Mutating a minibinder against an Actinomycetes PAAR domain-containing protein

Target, a PAAR domain-containing protein from Actinomycetes: MGRNAARQGDRVSGQDTHTVMVPNPAGGEIPTPMPMPFSGAVVEGCPSVLIEGRPAAVVGSTVKNVPGHVAPYRFMMPPSNQGKVSGGSPTVTFGGKAAARDGDTVMTCNDGGPQPRGRITATCTVQIG

Starting binder: QRRVRLPVSDVSPDAAAIELLADRKVDLSLPGPYRVRIIYKDGSTKTMWLVVNDDGSVRFEDQ

Folding the sequences together gives this model.
Amino acid sequence: MGRNAARQGDRVSGQDTHTVMVPNPAGGEIPTPMPMPFSGAVVEGCPSVLIEGRPAAVVGSTVKNVPGHVAPYRFMMPPSNQGKVSGGSPTVTFGGKAAARDGDTVMTCNDGGPQPRGRITATCTVQIG
Amino acid sequence: QRRVRLPVSDVSPDAAAIELLADRKVDLSLPGPYRVRIIYKDGSTKTMWLVVNDDGSVRFEDQ
């Protein structure tokens, strides 16, 4: 059966790890990996296909982590706070790109490289196979 | 399995977007028909039926 189509504005959740430079009481800093939830929304949908008033999400759509990752000390590498939809329908394209659906993967802004641990939650009634 | 493509240019050169109306269940793996709203570049709209052909192409029918 089909899965709900994803749209601009739909939520994305996942888990990032970012290295934070924690002060050492003896001097200097200790690079410390910390888990940080990625929680964001699809922000750039396909403008030529709308679903219930919103652009459809497609593979390659930008996801923005909002609010952005914060830490008590400086990041070793500042997080981009962006992701990209990476999973999509094998059978349906919008604007030449695979349609995204409920549960499709998102590459998050994890340190050490993007990982497909983000997932879209889509609740509209239009279904894509 | 066939690939379904929704190119707005197939409606008319003046069309800017196709909106899938969710007033009933839509599953684009099935032929339809599906209620859609065509949004033109001037902001006007027209409601039509979208039908998915066996080869995955689409056609639009006026009611």
């Amino acid at each position: 059966m089909g899965r709900n189509a994803a749209r601009q504005g739909d939520r994305v959740s996942g888990q990032d790890t970012h290295t934070v430079m924690v002060p050492n009481p003896a001097g200097g800093e200790i690079p410390t990996p910390m888990p940080m939830p990625f929680s964001g929304a699809v922000v750039e949908g396909c403008p030529s296909v709308l679903i219930e008033g919103r652009p459809a999400a497609v593979v390659g759509s930008t996801v923005k982590n909002v609010p952005g990752h914060v830490a008590p000390y400086r990041f070793m590498m500042p997080p981009s706070n962006q992701g990209k939809v990476s999973g999509g329908s094998p059978t349906v394209t919008f604007g030449g790109k695979a349609a995204a659906r409920d549960g499709d993967t998102v590459m998050t802004c994890n340190d050490g490289g993007p990982q497909p641990r983000g997932r879209i939650t889509a609740t509209c009634t239009v279904q894509i196979g | 399995q066939r690939r379904v493509r929704l190119p707005v240019s197939d409606v008319s050169p003046d069309a800017a977007a196709i909106e899938l109306l969710a007033d009933r269940k839509v599953d684009l793996s099935l032929p339809g028909p599906y209620r859609v709203r065509i949004i033109y570049k001037d902001g006007s709209t027209k409601t039509m039926w979208l039908v998915v052909n066996d080869d995955g192409s689409v056609r639009f029918e006026d009611q």

Every structure and effect on binding described here is computed, and none is measured.

Mutant 1. A17R with E19S, compared with the starting binder as template, produces looser predicted binding. In the binder's second strand, Ala17 packs against target Ser48, while Glu19 lies against target Leu50 and hydrogen-bonds to the backbone of target Gly53. The mutant docks differently: Arg17 hydrogen-bonds to target Asn4 and Cys124, and Ser19 only grazes the target. These new bonds apparently do not make up for the original arrangement.

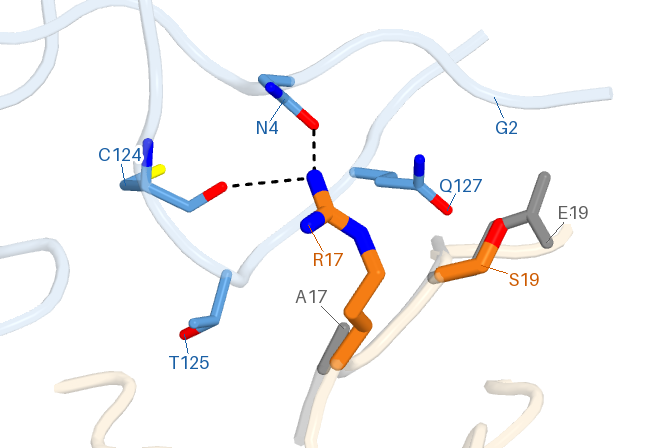
A17R and E19S near target Gly2, Asn4, Cys124, Thr125 and Gln127, with the old binder laid onto the new pose, old side chains gray, new ones orange and target residues blue. These views use one predicted model apiece and draw its polar contacts as dashes; some don't hold up in repeat predictions, and the text doesn't count them.

Mutant 2. D27A yields a binder predicted to grip the target about as firmly as the template does. Binder Asp27, in a loop, only brushes target Gly2 and Gln127, and alanine still brushes Gln127. The carboxylate seems to contribute little here. The template is unchanged.

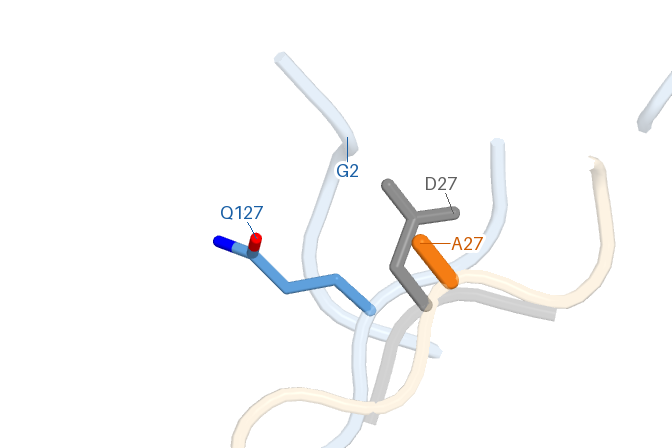
D27A with target Gly2 and Gln127.

Mutant 3. The modelled interaction between the target and the A17P variant suffers. Binder Ala17 rests against target Ser48, whereas the proline mutant cannot be placed with confidence. Proline lacks an amide hydrogen and restricts the backbone, so it may distort the strand just where binder Ile18 pairs with the target.

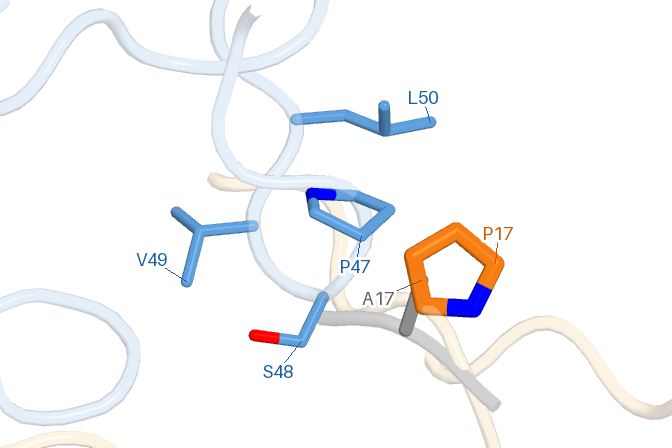
A17P with target Pro47, Ser48, Val49 and Leu50.

Mutant 4. The R5H, L20F form of the binder is predicted to grip about as tightly as the template. In the first strand, His5 packs against and hydrogen-bonds to target Thr93, which Arg5 hardly reaches. In the second, Phe20 keeps the backbone bond to target Leu50 but trades leucine's contacts with target Ile51 and Val126 for Val49. Gains and losses may cancel, and neither mutation is kept.

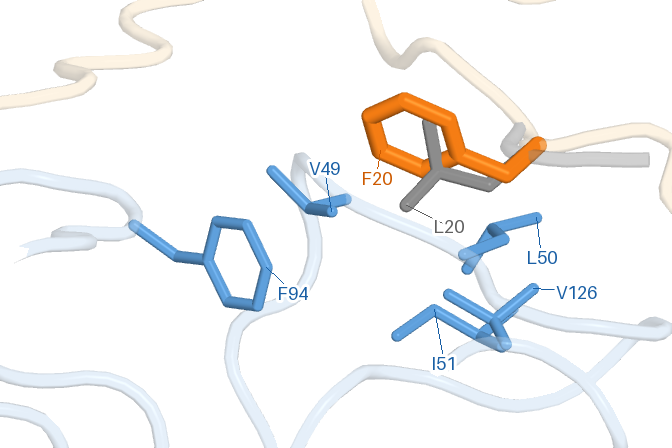
L20F with target Val49, Leu50, Ile51, Phe94 and Val126.

Mutant 5. Q1L with L28N produces looser predicted binding than the template. At the binder's N-terminus, Leu1 largely gives up glutamine's contact with target Thr91. Binder Leu28 reaches from a loop to target Val92, Phe94 and Ile128 and forms a backbone bond with target Gln127, but Asn28 holds no lasting contact. A polar amide is probably a poor match for this hydrophobic patch, although the two mutations are not separated.

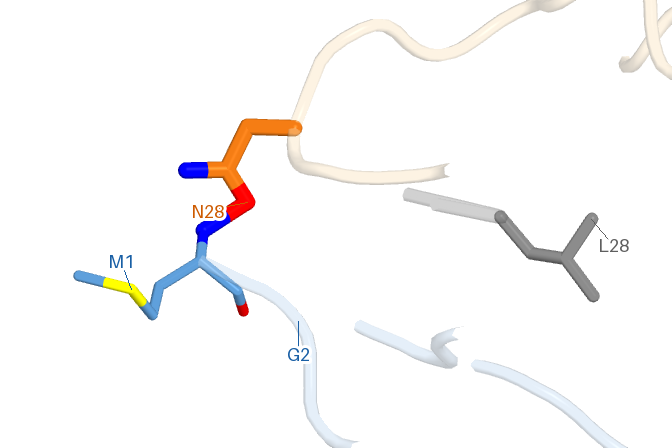
L28N near target Met1 and Gly2, with the old binder laid onto the new pose.

Mutant 6. V8P yields a binder predicted to grip the target more firmly than the template. Binder Val8, in the loop after the first strand, packs against target Ser48. Pro8 has no persistent contact, but binder Pro7 takes over at Ser48, and binder Leu6 gains a backbone bond to target Gly95 while leaving target Val49. Proline may set the loop in a shape that extends the strand pairing. This mutant becomes the template.

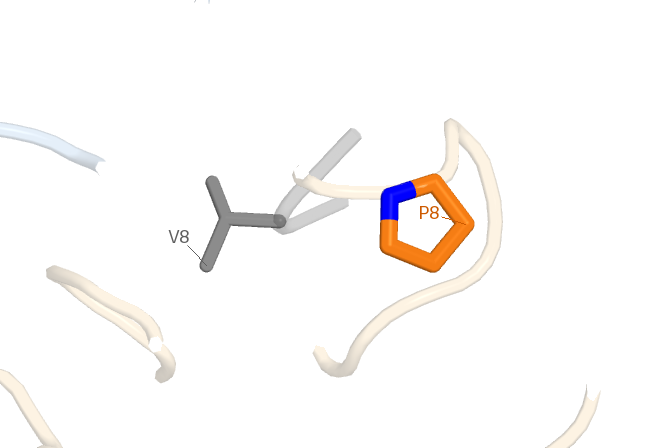
V8P, with the old binder laid onto the new pose and no target residue near enough to draw.

Mutant 7. The predicted interaction between the target and the L28H, S29K variant suffers. His28 merely rests against target Gln127, without leucine's backbone bond there or its packing on target Phe94 and Ile128. Binder position 29 only skims the target as either serine or lysine. The lost hydrophobic contact is the likelier cause, though binder Leu6 also loses its bond to target Gly95.

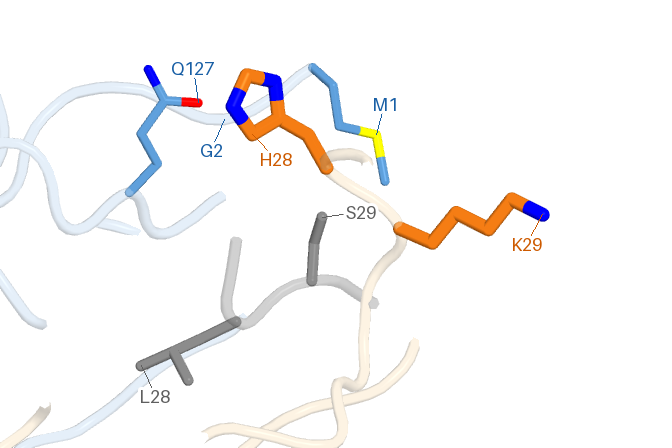
L28H and S29K near target Met1, Gly2 and Gln127, with the old binder laid onto the new pose.

Mutant 8. The R24V, V26T form of the binder is predicted to grip much more tightly than the template. Both positions lie in the loop after the second strand. Arg24 grazes target Thr125, and Val24 makes no regular contact. Thr26, similar to valine in shape, keeps the packing on target Val126 and the backbone bond to target Gln127. The gains appear nearby: binder Leu20 reaches target Phe94, and the backbone of binder Ala22 hydrogen-bonds to target Glu52. The loop may be better seated, but neither mutation can be credited alone. Both join V8P in the template.

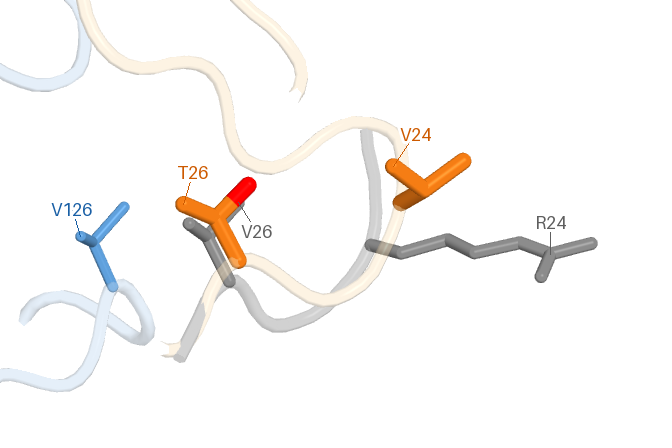
R24V and V26T with target Val126.

Mutant 9. L6I, compared with the template, produces looser predicted binding. Ile6 keeps the first strand's backbone bonds to target Thr93 and Gly95 and its packing on target Phe94, and even adds target Val49. However, binder Leu20 loses target Val126. Branching closer to the backbone may disturb the shared hydrophobic packing, though the contacts explain the result only partly.

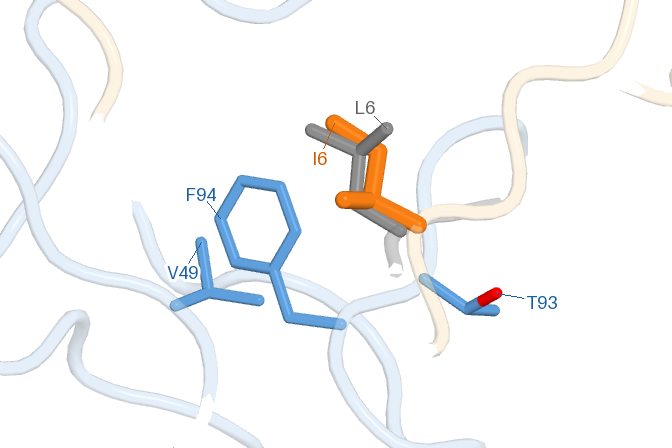
L6I with target Val49, Thr93 and Phe94.

Mutant 10. D23L with D27R yields a binder predicted to grip much less firmly than the template. Binder Asp23 lightly touches target Glu52, and binder Asp27 now packs against target Gln127. Neither replacement stays in contact. Binder Thr26 also loses target Val126 and Gln127, and binder Ala22 loses its bond to Glu52. The loop seems to come unseated, and either mutation could be responsible.

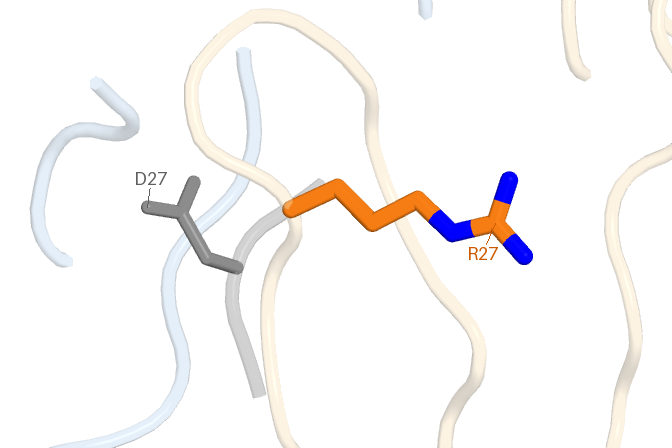
D27R, with the old binder laid onto the new pose and no target residue near enough to draw.

Mutant 11. The modelled interaction between the target and the L6K, A16Y variant suffers badly. Binder Leu6 packs against target Phe94, while binder Ala16, in the second strand, only skims target Ser48. No reliable pose emerges for the mutant. Placing lysine's charge against a hydrophobic surface is a plausible cause, but the bulk of tyrosine may also matter.

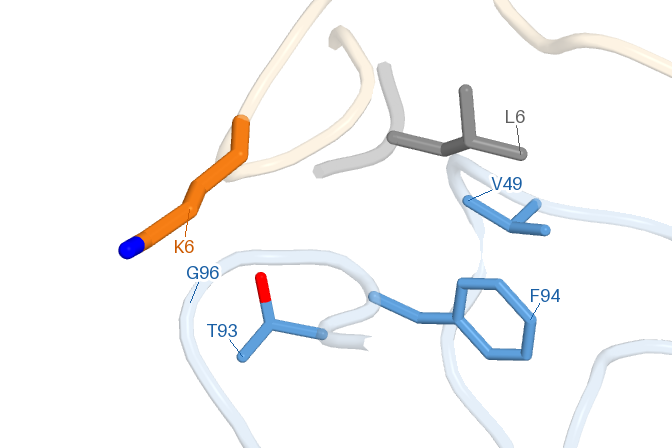
L6K with target Val49, Thr93, Phe94 and Gly96, the variant laid onto the template's pose.

Mutant 12. The I18A form of the binder is predicted to grip much less tightly than the template. Ala18 retains both of isoleucine's backbone partners, target Ser48 and Leu50. The losses come elsewhere: binder Pro7 leaves target Val49, binder Ile39 leaves target Leu50, and binder Ala22 loses its bond to target Glu52. The isoleucine side chain probably braces the binder's interface from behind.

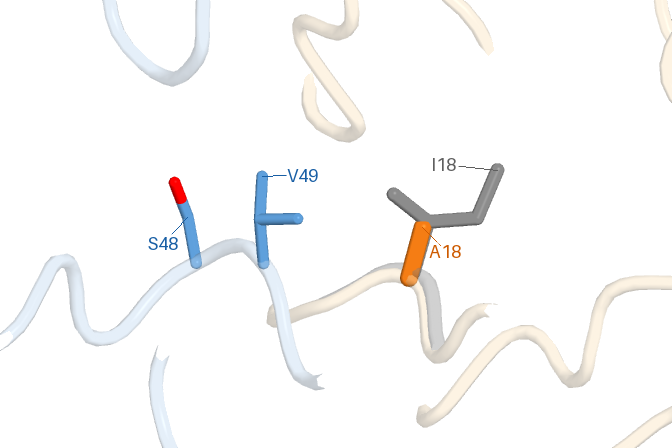
I18A with target Ser48 and Val49.

Mutant 13. L20Y produces far looser predicted binding than the template. Binder Leu20 fits among target Ile51, Phe94 and Val126. Tyr20 keeps the backbone bonds to target Leu50 and Glu52 but packs only against target Val49. Binder Leu6 also loses target Gly95, and binder Pro7 loses target Ser48 and Val49. A large ring with a hydroxyl appears ill suited to this nonpolar site.

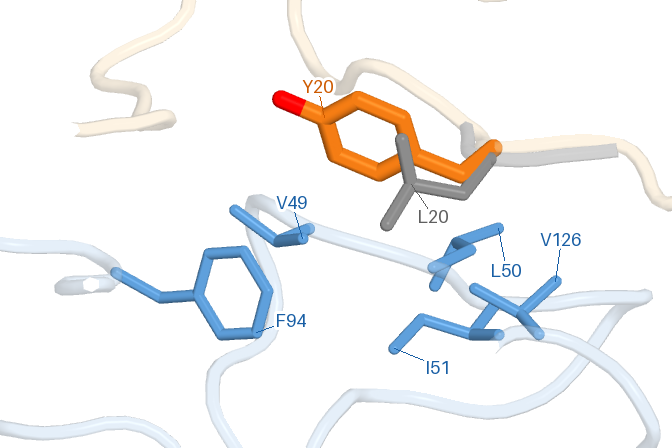
L20Y with target Val49, Leu50, Ile51, Phe94 and Val126.

Mutant 14. L20F, this time alone, yields a binder predicted to grip less firmly than the template. Phe20 keeps its backbone bonds and target Phe94, but exchanges target Ile51 and Val126 for Val49, and binder Ile39 loses target Leu50. The smaller penalty than with tyrosine suggests that both ring shape and hydroxyl carry a cost. In mutant 4, His5 or the earlier template may have masked the ring's effect.

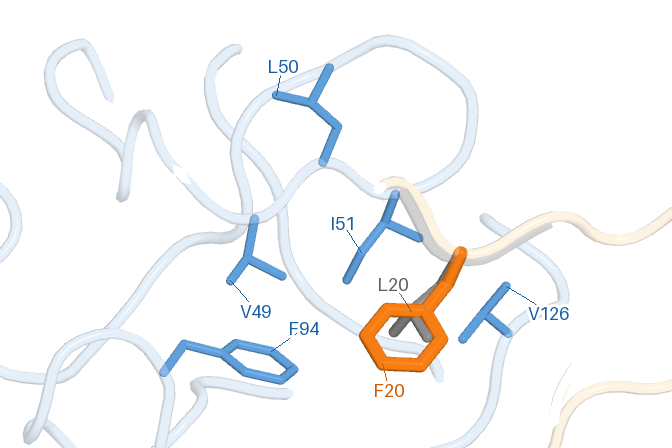
L20F with target Val49, Leu50, Ile51, Phe94 and Val126.

Mutant 15. The predicted interaction between the target and the P7Y, A22S variant suffers heavily. In the template's loops, Pro7 packs against target Ser48 and Val49, and Ala22 sits against target Glu52. The mutant adopts another pose, with Tyr7 on target Gly2, Gln127, Ile128 and Gly129, and Ser22 barely reaching the target. Losing proline's compact, rigid shape may favor this shift, but serine's share is unknown.

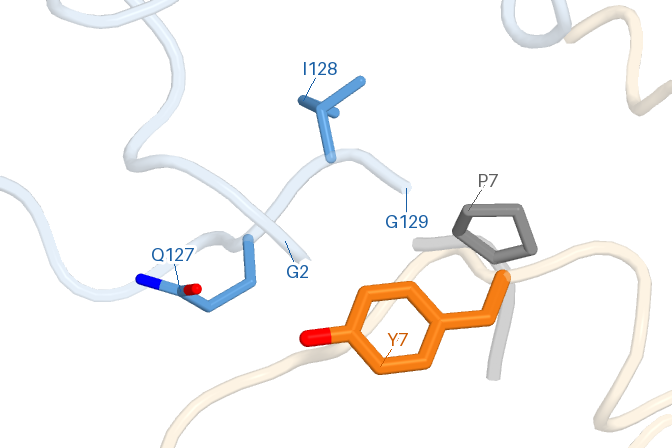
P7Y near target Gly2, Gln127, Ile128 and Gly129, with the old binder laid onto the new pose.

Mutant 16. The R5Q, I39E form of the binder is predicted to grip much less tightly than the template. Gln5, like arginine, only brushes target Thr93. Ile39, in the binder's third strand, covers target Leu50, which Glu39 scarcely touches, and binder Leu20 loses target Phe94. A carboxylate is a poor partner for leucine, making I39E the likelier cause, although it is not tested alone.

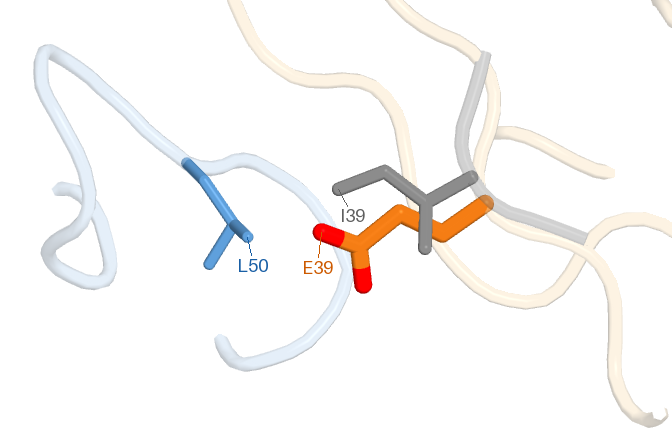
I39E with target Leu50.

Mutant 17. L28K, compared with the template, produces far looser predicted binding. Lys28 only grazes target Met1 and Gln127, abandoning leucine's packing on target Val92, Phe94 and Ile128 and its backbone bond to Gln127. Binder Ala22 and Thr26 lose contacts too. This single mutation supports the inference from the asparagine and histidine mutants that a nonpolar side chain here anchors the loop.

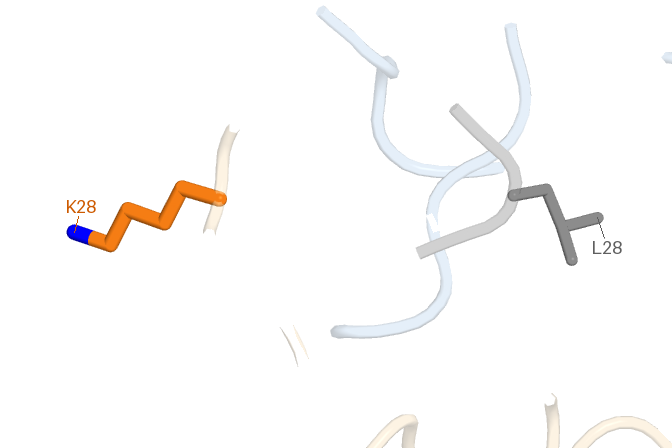
L28K, with the old binder laid onto the new pose and no target residue near enough to draw.

Mutant 18. R5E yields a binder predicted to grip less firmly than the template. Arginine and glutamate at this first-strand position both make only glancing contact with target Thr93. The charge reversal may matter, but the contacts do not explain the result.

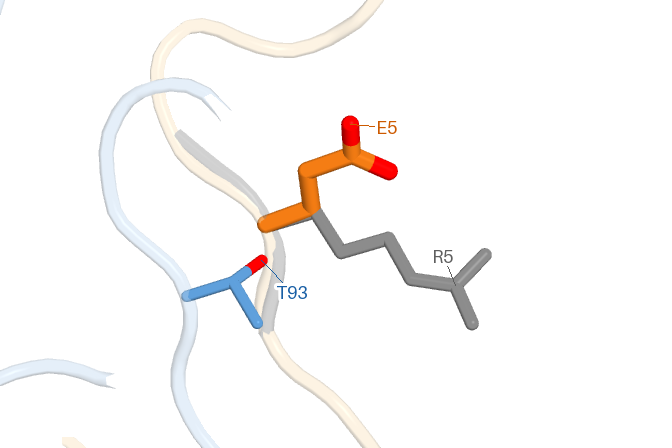
R5E with target Thr93.

The best design is mutant 8, which carries V8P, R24V and V26T. It has a confidently modelled interface and is predicted to bind much better than the starting binder.

Final binder: QRRVRLPPSDVSPDAAAIELLADVKTDLSLPGPYRVRIIYKDGSTKTMWLVVNDDGSVRFEDQ

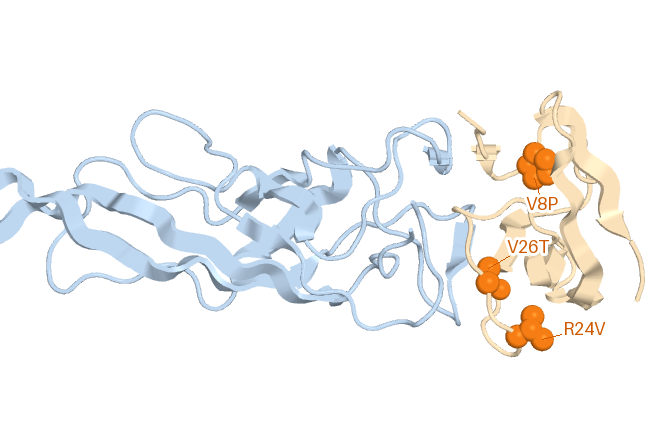
The final complex, with the target pale blue, the binder pale orange and side chains that differ from the start as orange spheres.

For this target, the predictions favor backbone pairing along three stretches: binder Val4 and Leu6 with target Thr91, Thr93 and Gly95; binder Ile18 and Leu20 with target Ser48, Leu50 and Glu52; and binder Thr26 and Leu28 with target Gln127. They favor leucine at binder positions 6, 20 and 28, all meeting target Phe94, with isoleucine at 18 as a likely brace and at 39 over target Leu50. In the binder's loops, they favor prolines at 7 and 8, alanine at 22, and Val24 together with Thr26.

The predictions argue against polar or charged side chains on the target's hydrophobic patch, and against binder variants with aromatic rings at 20, isoleucine at 6, alanine at 18, proline at 17 or glutamate at 5. Even binder residues with little direct contact deserve care, since the modelled interface appears to depend on how they shape the strands and loops around it.